# Substitutions in a nanobody against biotin carboxyl carrier protein

The target is the biotin carboxyl carrier protein subunit of acetyl-CoA carboxylase, or a domain of it: MTEIKASITGNVWKILVTVGQEVEEDDEVVILESMKMEIPIESPDDGTVAEIRISEGDAVKQGAVLVVLND

The starting nanobody is: QVQLQESGGGLVQAGGSLRLSCTTSGFTSSIKIMSWFRQAPGEEREFVGAIFAFVGTTYYADSVKGRFTISRDNAKNTFYLQMNSLKTEDTAVYYCAALKRQKISKTYGDYWGQGTQVTVSS

In silico complex, binder last:
């Protein structure tokens, strides 16, 4: 299992994946907004999206788990 | 290999609307992002917008935001660029480009179409 975590504190602006989607390392999976900047969150590894723990509009802290992969 | 073909270009008056199509064939399941670009004579190719193929999330350049809409028809392997409130500045050759990785690029594509001309007259 691979946990994809927020690199910064911010708000969830866009979720770019759905459960069951195959992703590759460096694919963008979420975009956070912080201080009017768009911050892409990339997958650290190949895998299949098992769970999405956030909704668009949520506030998240740095290190929060956003997406879980089955790998 | 993925093949892309644009269609729907033409002459339209300012304030009008036009819908471009990008028909895909080949290994189309490998397409993770479809982008639209345009190039006016004597200018560099400019990013217009993109769609994430699986979830349908869209991105637009500031110059077209609110006027252009990108969409997909999964059943027809076709992506659309709906252009409303057209301006003479929108005159260009429009290209679709596909990316095999889910990472937006405002300059690059793995596969490109041949382009379709859009001319907006006053």
């Amino acid at each position: 299992m691979t946990e994809i975590k927020a690199s910064i504190t911010g708000n969830v602006w866009k979720i770019l994946v759905t459960v069951g989607q195959e992703v590759e390392e460096d694919d963008e999976v979420v975009i956070l907004e912080s201080m009017k900047m768009e911050i892409p969150i990339e997958s650290p590894d190949d895998g299949t999206v098992a769970e999405i723990r956030i909704s668009e509009g949520d506030a998240v802290k740095q290190g929060a788990v956003l997406v879980v992969l089955n790998d | 290999q993925v093949q892309l073909q644009e269609s729907g270009g033409g002459l339209v008056q300012a304030g009008g609307s036009l819908r471009l199509s990008c028909t895909t064939s080949g290994f189309t399941s490998s397409i993770k992002i479809m982008s639209w670009f345009r190039q006016a004579p004597g200018e560099e190719r400019e990013f217009v917008g993109a769609i994430f193929a699986f979830v349908g999330t869209t991105y637009y350049a500031d110059s077209v935001k609110g006027r252009f809409t990108i969409s997909r028809d999964n059943a027809k392997n076709t992506f659309y660029l709906q252009m409303n409130s057209l301006k003479t500045e929108d005159t260009a050759v429009y290209y679709c480009a596909a990316l095999k990785r889910q990472k937006i690029s405002k300059t690059y594509g793995d596969y490109w179409g041949q382009g379709t001309q859009v001319t907006v007259s006053s």

The modelled site spans strands and loops of the target, where hydrophobic L16, V17 and I31 accompany an acidic run from E24 to E28. The binder meets the hydrophobic residues mainly with its CDR2 loop and the acidic ones mainly with CDR3. Residues are numbered sequentially along each chain, not by an antibody scheme.

All structures here, and all verdicts on whether binding rises, falls or holds, are computed rather than measured. Each round tests a substitution against the working design, the best variant so far.

## 1. V55L

How does a longer aliphatic side chain fare in CDR2?

V55L is predicted to be deleterious, so valine stays. V55 rests against target L16 and V17, whereas the leucine variant cannot be placed reliably. The site may lack room for leucine, though there are no new contacts to confirm this.

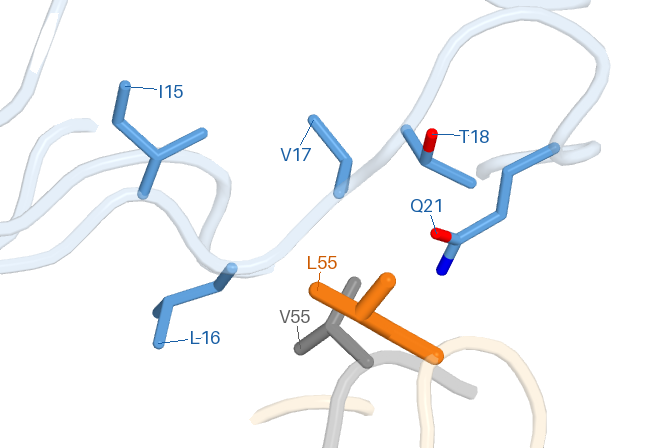
V55L, with the old side chain gray, the new one orange and target I15, L16, V17, T18 and Q21 blue. Dashes in these pictures mark polar contacts in a single prediction; a bond that most other predictions lack is treated as absent in the text.

## 2. Q102N

What follows from shortening an amide side chain in CDR3?

The calculation strongly favors Q102N, which enters the working design. Like glutamine, asparagine hydrogen-bonds to the backbone of target L16 and E28, lies against D27 and bonds through its own backbone to D27 and E28. Only the hydrogen bond to target Q21 disappears. The shorter amide plausibly reaches the same backbone groups with less strain or less loss of flexibility.

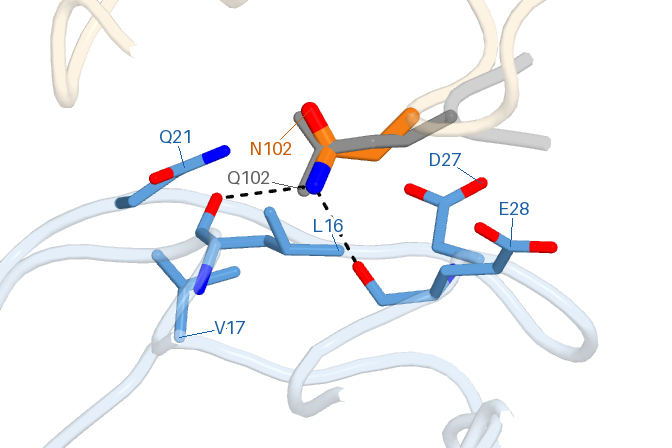
Q102N beside target L16, V17, Q21, D27 and E28.

## 3. K103N

What if the neighboring CDR3 lysine becomes an uncharged amide?

K103N is predicted to be neutral, and lysine is retained. Both residues lean on target E28. Asparagine trades the salt bridge with target E42 for a hydrogen bond to the D26 backbone, while binder N102 loses its backbone bond to target D27. The new bond may offset the losses.

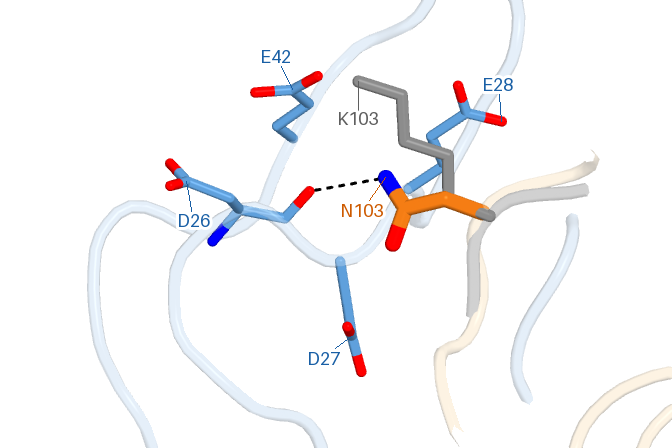
K103N with target D26, D27, E28 and E42.

## 4. F54G

What does removing a CDR2 side chain do?

F54G is predicted to be beneficial and is carried forward. Phenylalanine lies against target Q21, while glycine only grazes T18 and Q21. Elsewhere, binder I104 gains a backbone hydrogen bond to target E28, and target D27 loses its salt bridge with binder K32 and its bond to the N102 backbone. Removing a bulky ring from a polar surface may let the binder settle differently.

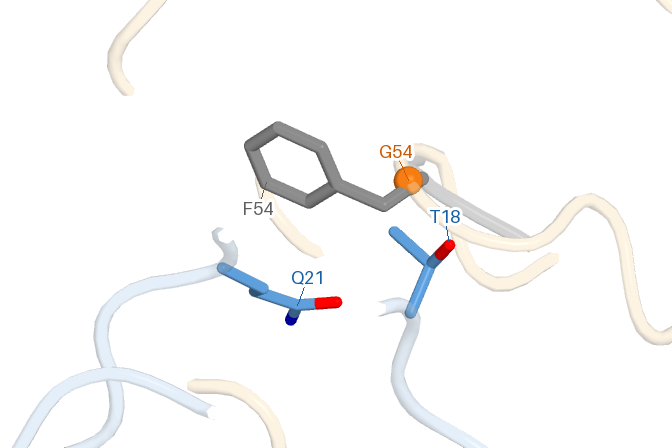
F54G near target T18 and Q21.

## 5. G109A

Does an added methyl group farther along CDR3 matter?

G109A comes out neutral in the calculation, leaving the working design unchanged. Neither glycine nor alanine keeps a steady contact with the target, which probably explains the indifference.

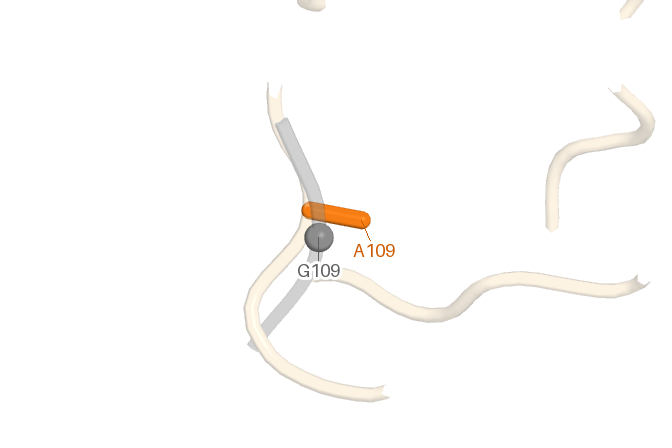
G109A, with no target residue close enough to draw.

## 6. I104L

How does leucine compare with its isomer at this CDR3 position?

I104L is favored by the calculation and joins the working design. Both residues make the same backbone hydrogen bond to target E28, so the contacts do not explain the gain. Moving the branch point away from the main chain might ease the loop's conformation.

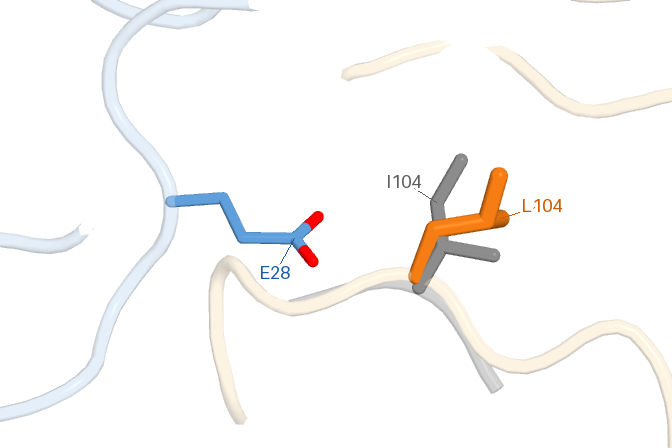
I104L next to target E28.

## 7. N102Y

What happens when tyrosine replaces the CDR3 asparagine?

N102Y is predicted to be strongly deleterious, so asparagine remains. Tyrosine adds packing against target L16 and V17 and still bonds to the L16 backbone. However, the side-chain bond to the target's E28 backbone is lost, as is the packing of binder R101 against target E24. Extra surface apparently cannot replace a compact amide that bridges the L16 and E28 backbones.

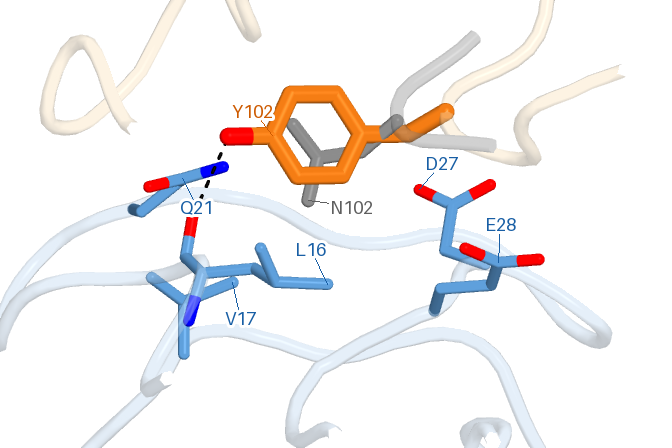
N102Y among target L16, V17, Q21, D27 and E28.

## 8. L104Y

How does an aromatic ring fare in place of the CDR3 leucine?

The calculation heavily disfavors L104Y, and leucine is kept. The backbone hydrogen bond to target E28 survives, but binder Y59 loses a hydrogen bond that it makes to target E38 in the working design. Since Y59 belongs to CDR2, the larger ring may shift how the whole binder sits.

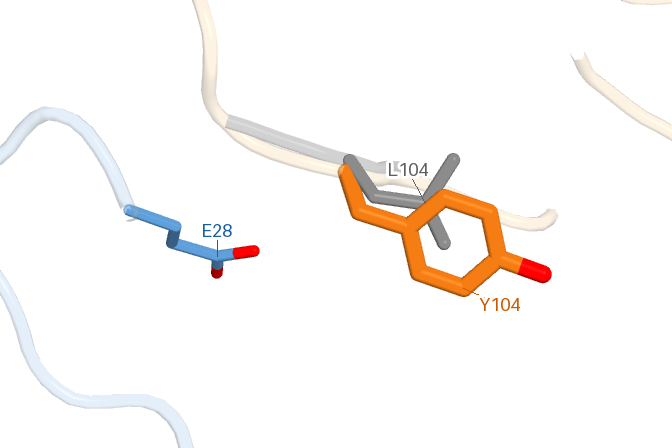
L104Y alongside target E28.

## 9. N102H

What does a smaller, polar ring do at binder position 102?

N102H is strongly disfavored by the calculation and is dropped. Asparagine bonds to the backbone of target L16 and E28, but the histidine variant yields no dependable binding arrangement. Together with glutamine and tyrosine, this suggests that hydrogen-bonding ability must come with the appropriate size and shape.

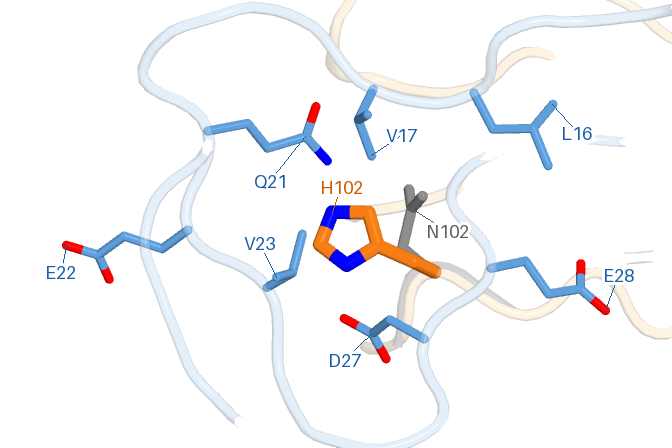
N102H laid onto the earlier design's pose, near target L16, Q21, D27 and E28.

## 10. F52P

What is the effect of proline at this CDR2 position?

F52P is predicted to be highly deleterious, so phenylalanine stays. F52 presses against target L16, and with proline the complex cannot be modelled confidently. Proline both removes the aromatic ring and restricts the backbone, and either change could be responsible.

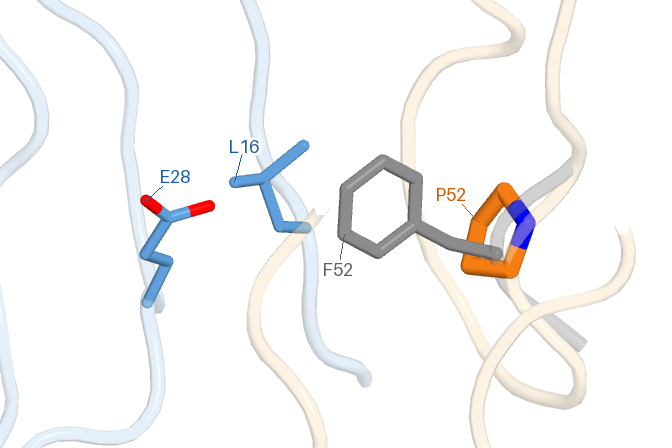
F52P superimposed on the earlier design's pose, with target L16 and E28.

## 11. K103S

How does serine compare with the CDR3 lysine?

K103S is disfavored by a wide margin in the calculation and is not adopted. Serine still touches target E28 and adds a hydrogen bond to it, as do the backbone and side chain of binder S105, but the salt bridge with target E42 is gone.

Lost charge is an incomplete explanation, because asparagine is tolerated in round 3, albeit in an earlier working design. Perhaps this position needs a partner beyond target E28, which lysine finds in E42 and asparagine in D26.

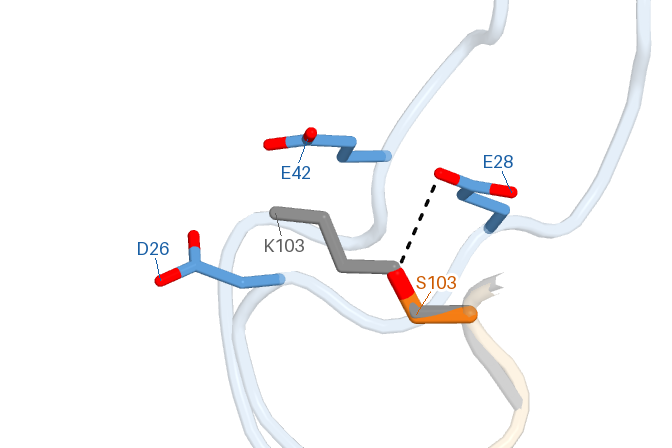
K103S facing target D26, E28 and E42.

## 12. F52Y

What comes of adding a hydroxyl to the CDR2 phenylalanine?

The predicted effect of F52Y is neutral, and the working design keeps F52. Tyrosine preserves the packing against target L16 and adds a hydrogen bond to target E28. That bond may only repay the cost of stripping water from the polar groups.

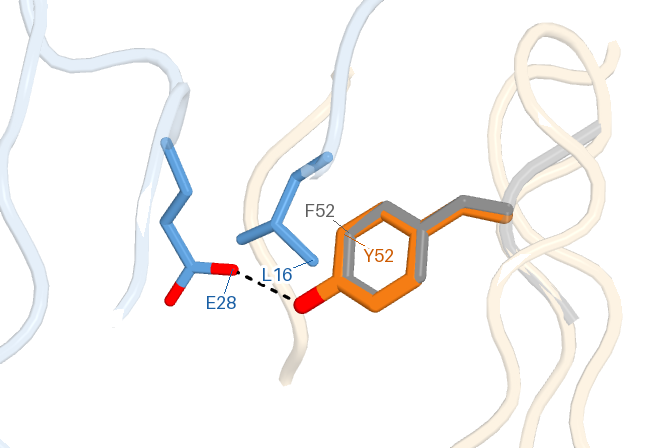
F52Y beside target L16 and E28.

## 13. R101F

What if phenylalanine takes the place of the CDR3 arginine?

R101F is predicted to be severely deleterious, so arginine is retained. R101 lies along target E24, forms salt bridges with E24 and D27, and hydrogen-bonds to the E25 backbone. The variant has no trustworthy placement, probably because a nonpolar ring offers this acidic loop neither charge nor hydrogen bonds.

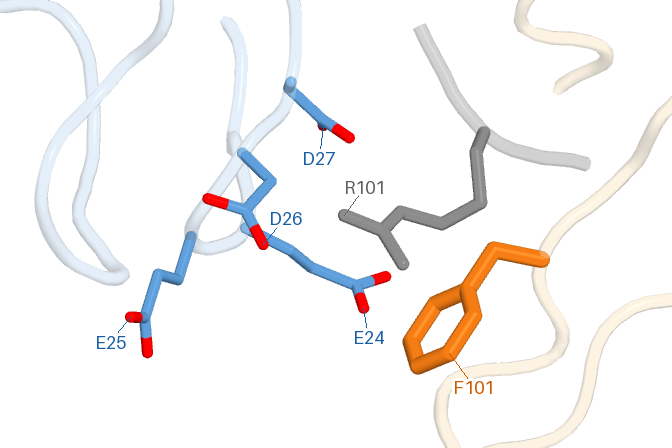
R101F overlaid on the earlier design's pose, with target E24, E25, D26 and D27.

## 14. T57Q

How does a longer polar residue fare in CDR2?

The calculation strongly disfavors T57Q, and threonine stays. In the working design, T57 touches target K14 and hydrogen-bonds to the I15 backbone. Glutamine contacts target K14 and L16 but lacks that bond. Binder T58 also loses its backbone bond to target K14, and binder Y59 comes away from target W13 and K14. Although binder N102 regains its backbone bond to target D27, the longer side chain seems to unseat this stretch of CDR2.

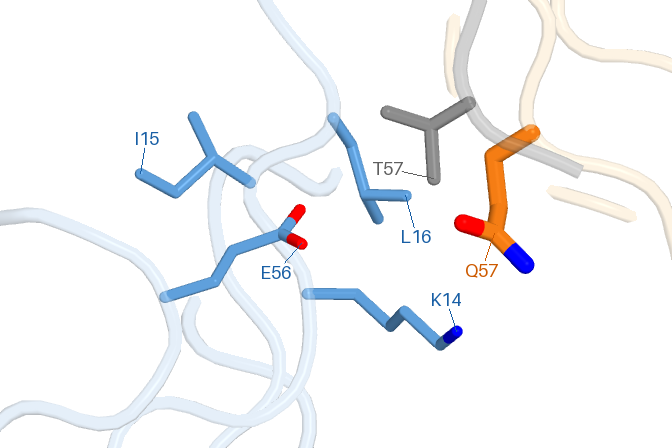
T57Q with target K14, I15, L16 and E56.

## 15. F52M

What does a flexible hydrophobic chain do at binder position 52?

F52M is predicted to be strongly deleterious and is set aside. Methionine meets target L16 just as phenylalanine does, so the contacts alone do not account for the drop. A flat, rigid ring may cover that leucine more effectively.

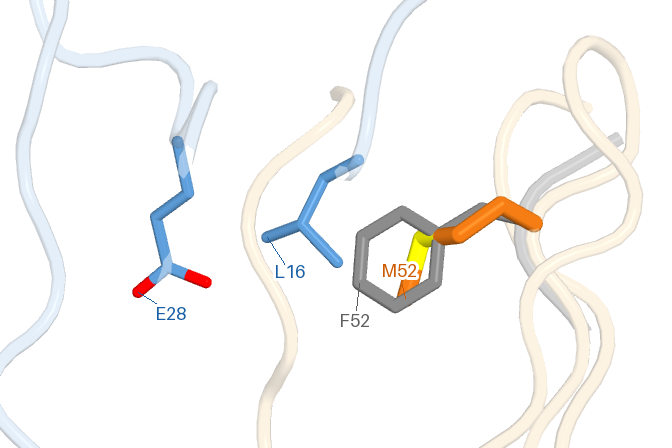
F52M near target L16 and E28.

## 16. F52L

How does a branched hydrophobic chain fare at the same position?

F52L is heavily disfavored by the calculation, so F52 remains. Leucine still reaches target L16, but binder Y59 loses its packing against target W13 and E38 and its hydrogen bond to E38. Tyrosine is the only tolerated replacement tried, which suggests that an aromatic ring here helps position CDR2.

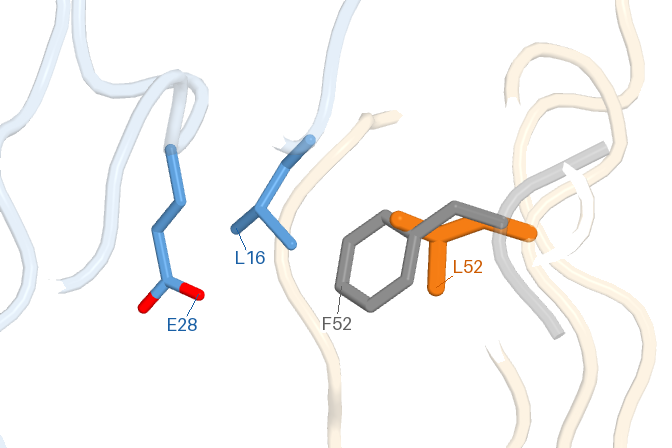
F52L alongside target L16 and E28.

## The resulting design and the target's preferences

The best design overall is F54G+Q102N+I104L, which the calculation strongly favors over the start and models with a confident interface: QVQLQESGGGLVQAGGSLRLSCTTSGFTSSIKIMSWFRQAPGEEREFVGAIFAGVGTTYYADSVKGRFTISRDNAKNTFYLQMNSLKTEDTAVYYCAALKRNKLSKTYGDYWGQGTQVTVSS

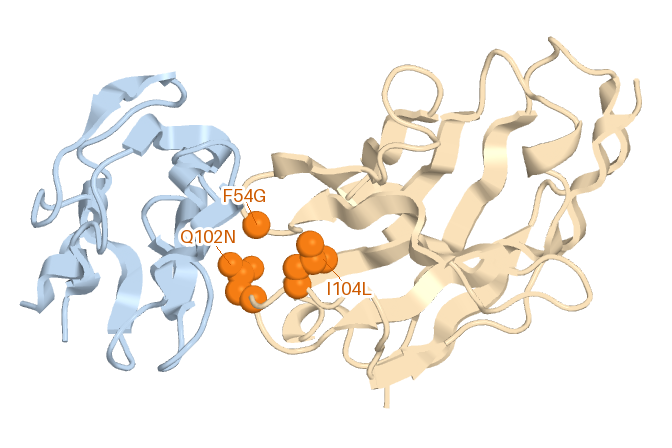
The whole final complex, with the target pale blue, the binder pale orange and the substitutions F54G+Q102N+I104L as orange spheres.

In the binder's CDR3, the predictions favor charged and polar side chains matched to the acidic loop and nearby backbone. Arginine at 101 pairs with target E24 and D27, and a compact asparagine at 102 bridges the backbone of target L16 and E28. Lysine at 103 reaches target E42, with asparagine a tolerated alternative. Leucine is preferred at 104, although its contact with target E28 runs through the main chain.

In CDR2, the predictions favor an aromatic ring at 52 over target L16, glycine over phenylalanine at 54, valine at 55 against target L16, V17 and T18, and threonine at 57 bonded to the target's I15 backbone. Binder T58 and Y59, neither of them varied, extend the interface across target W13, K14, I31 and E38.

For predicted binding, the binder changes to avoid are nonaromatic residues at 52, longer side chains at 55 and 57, serine at 103, and aromatic rings at 101, 102 or 104.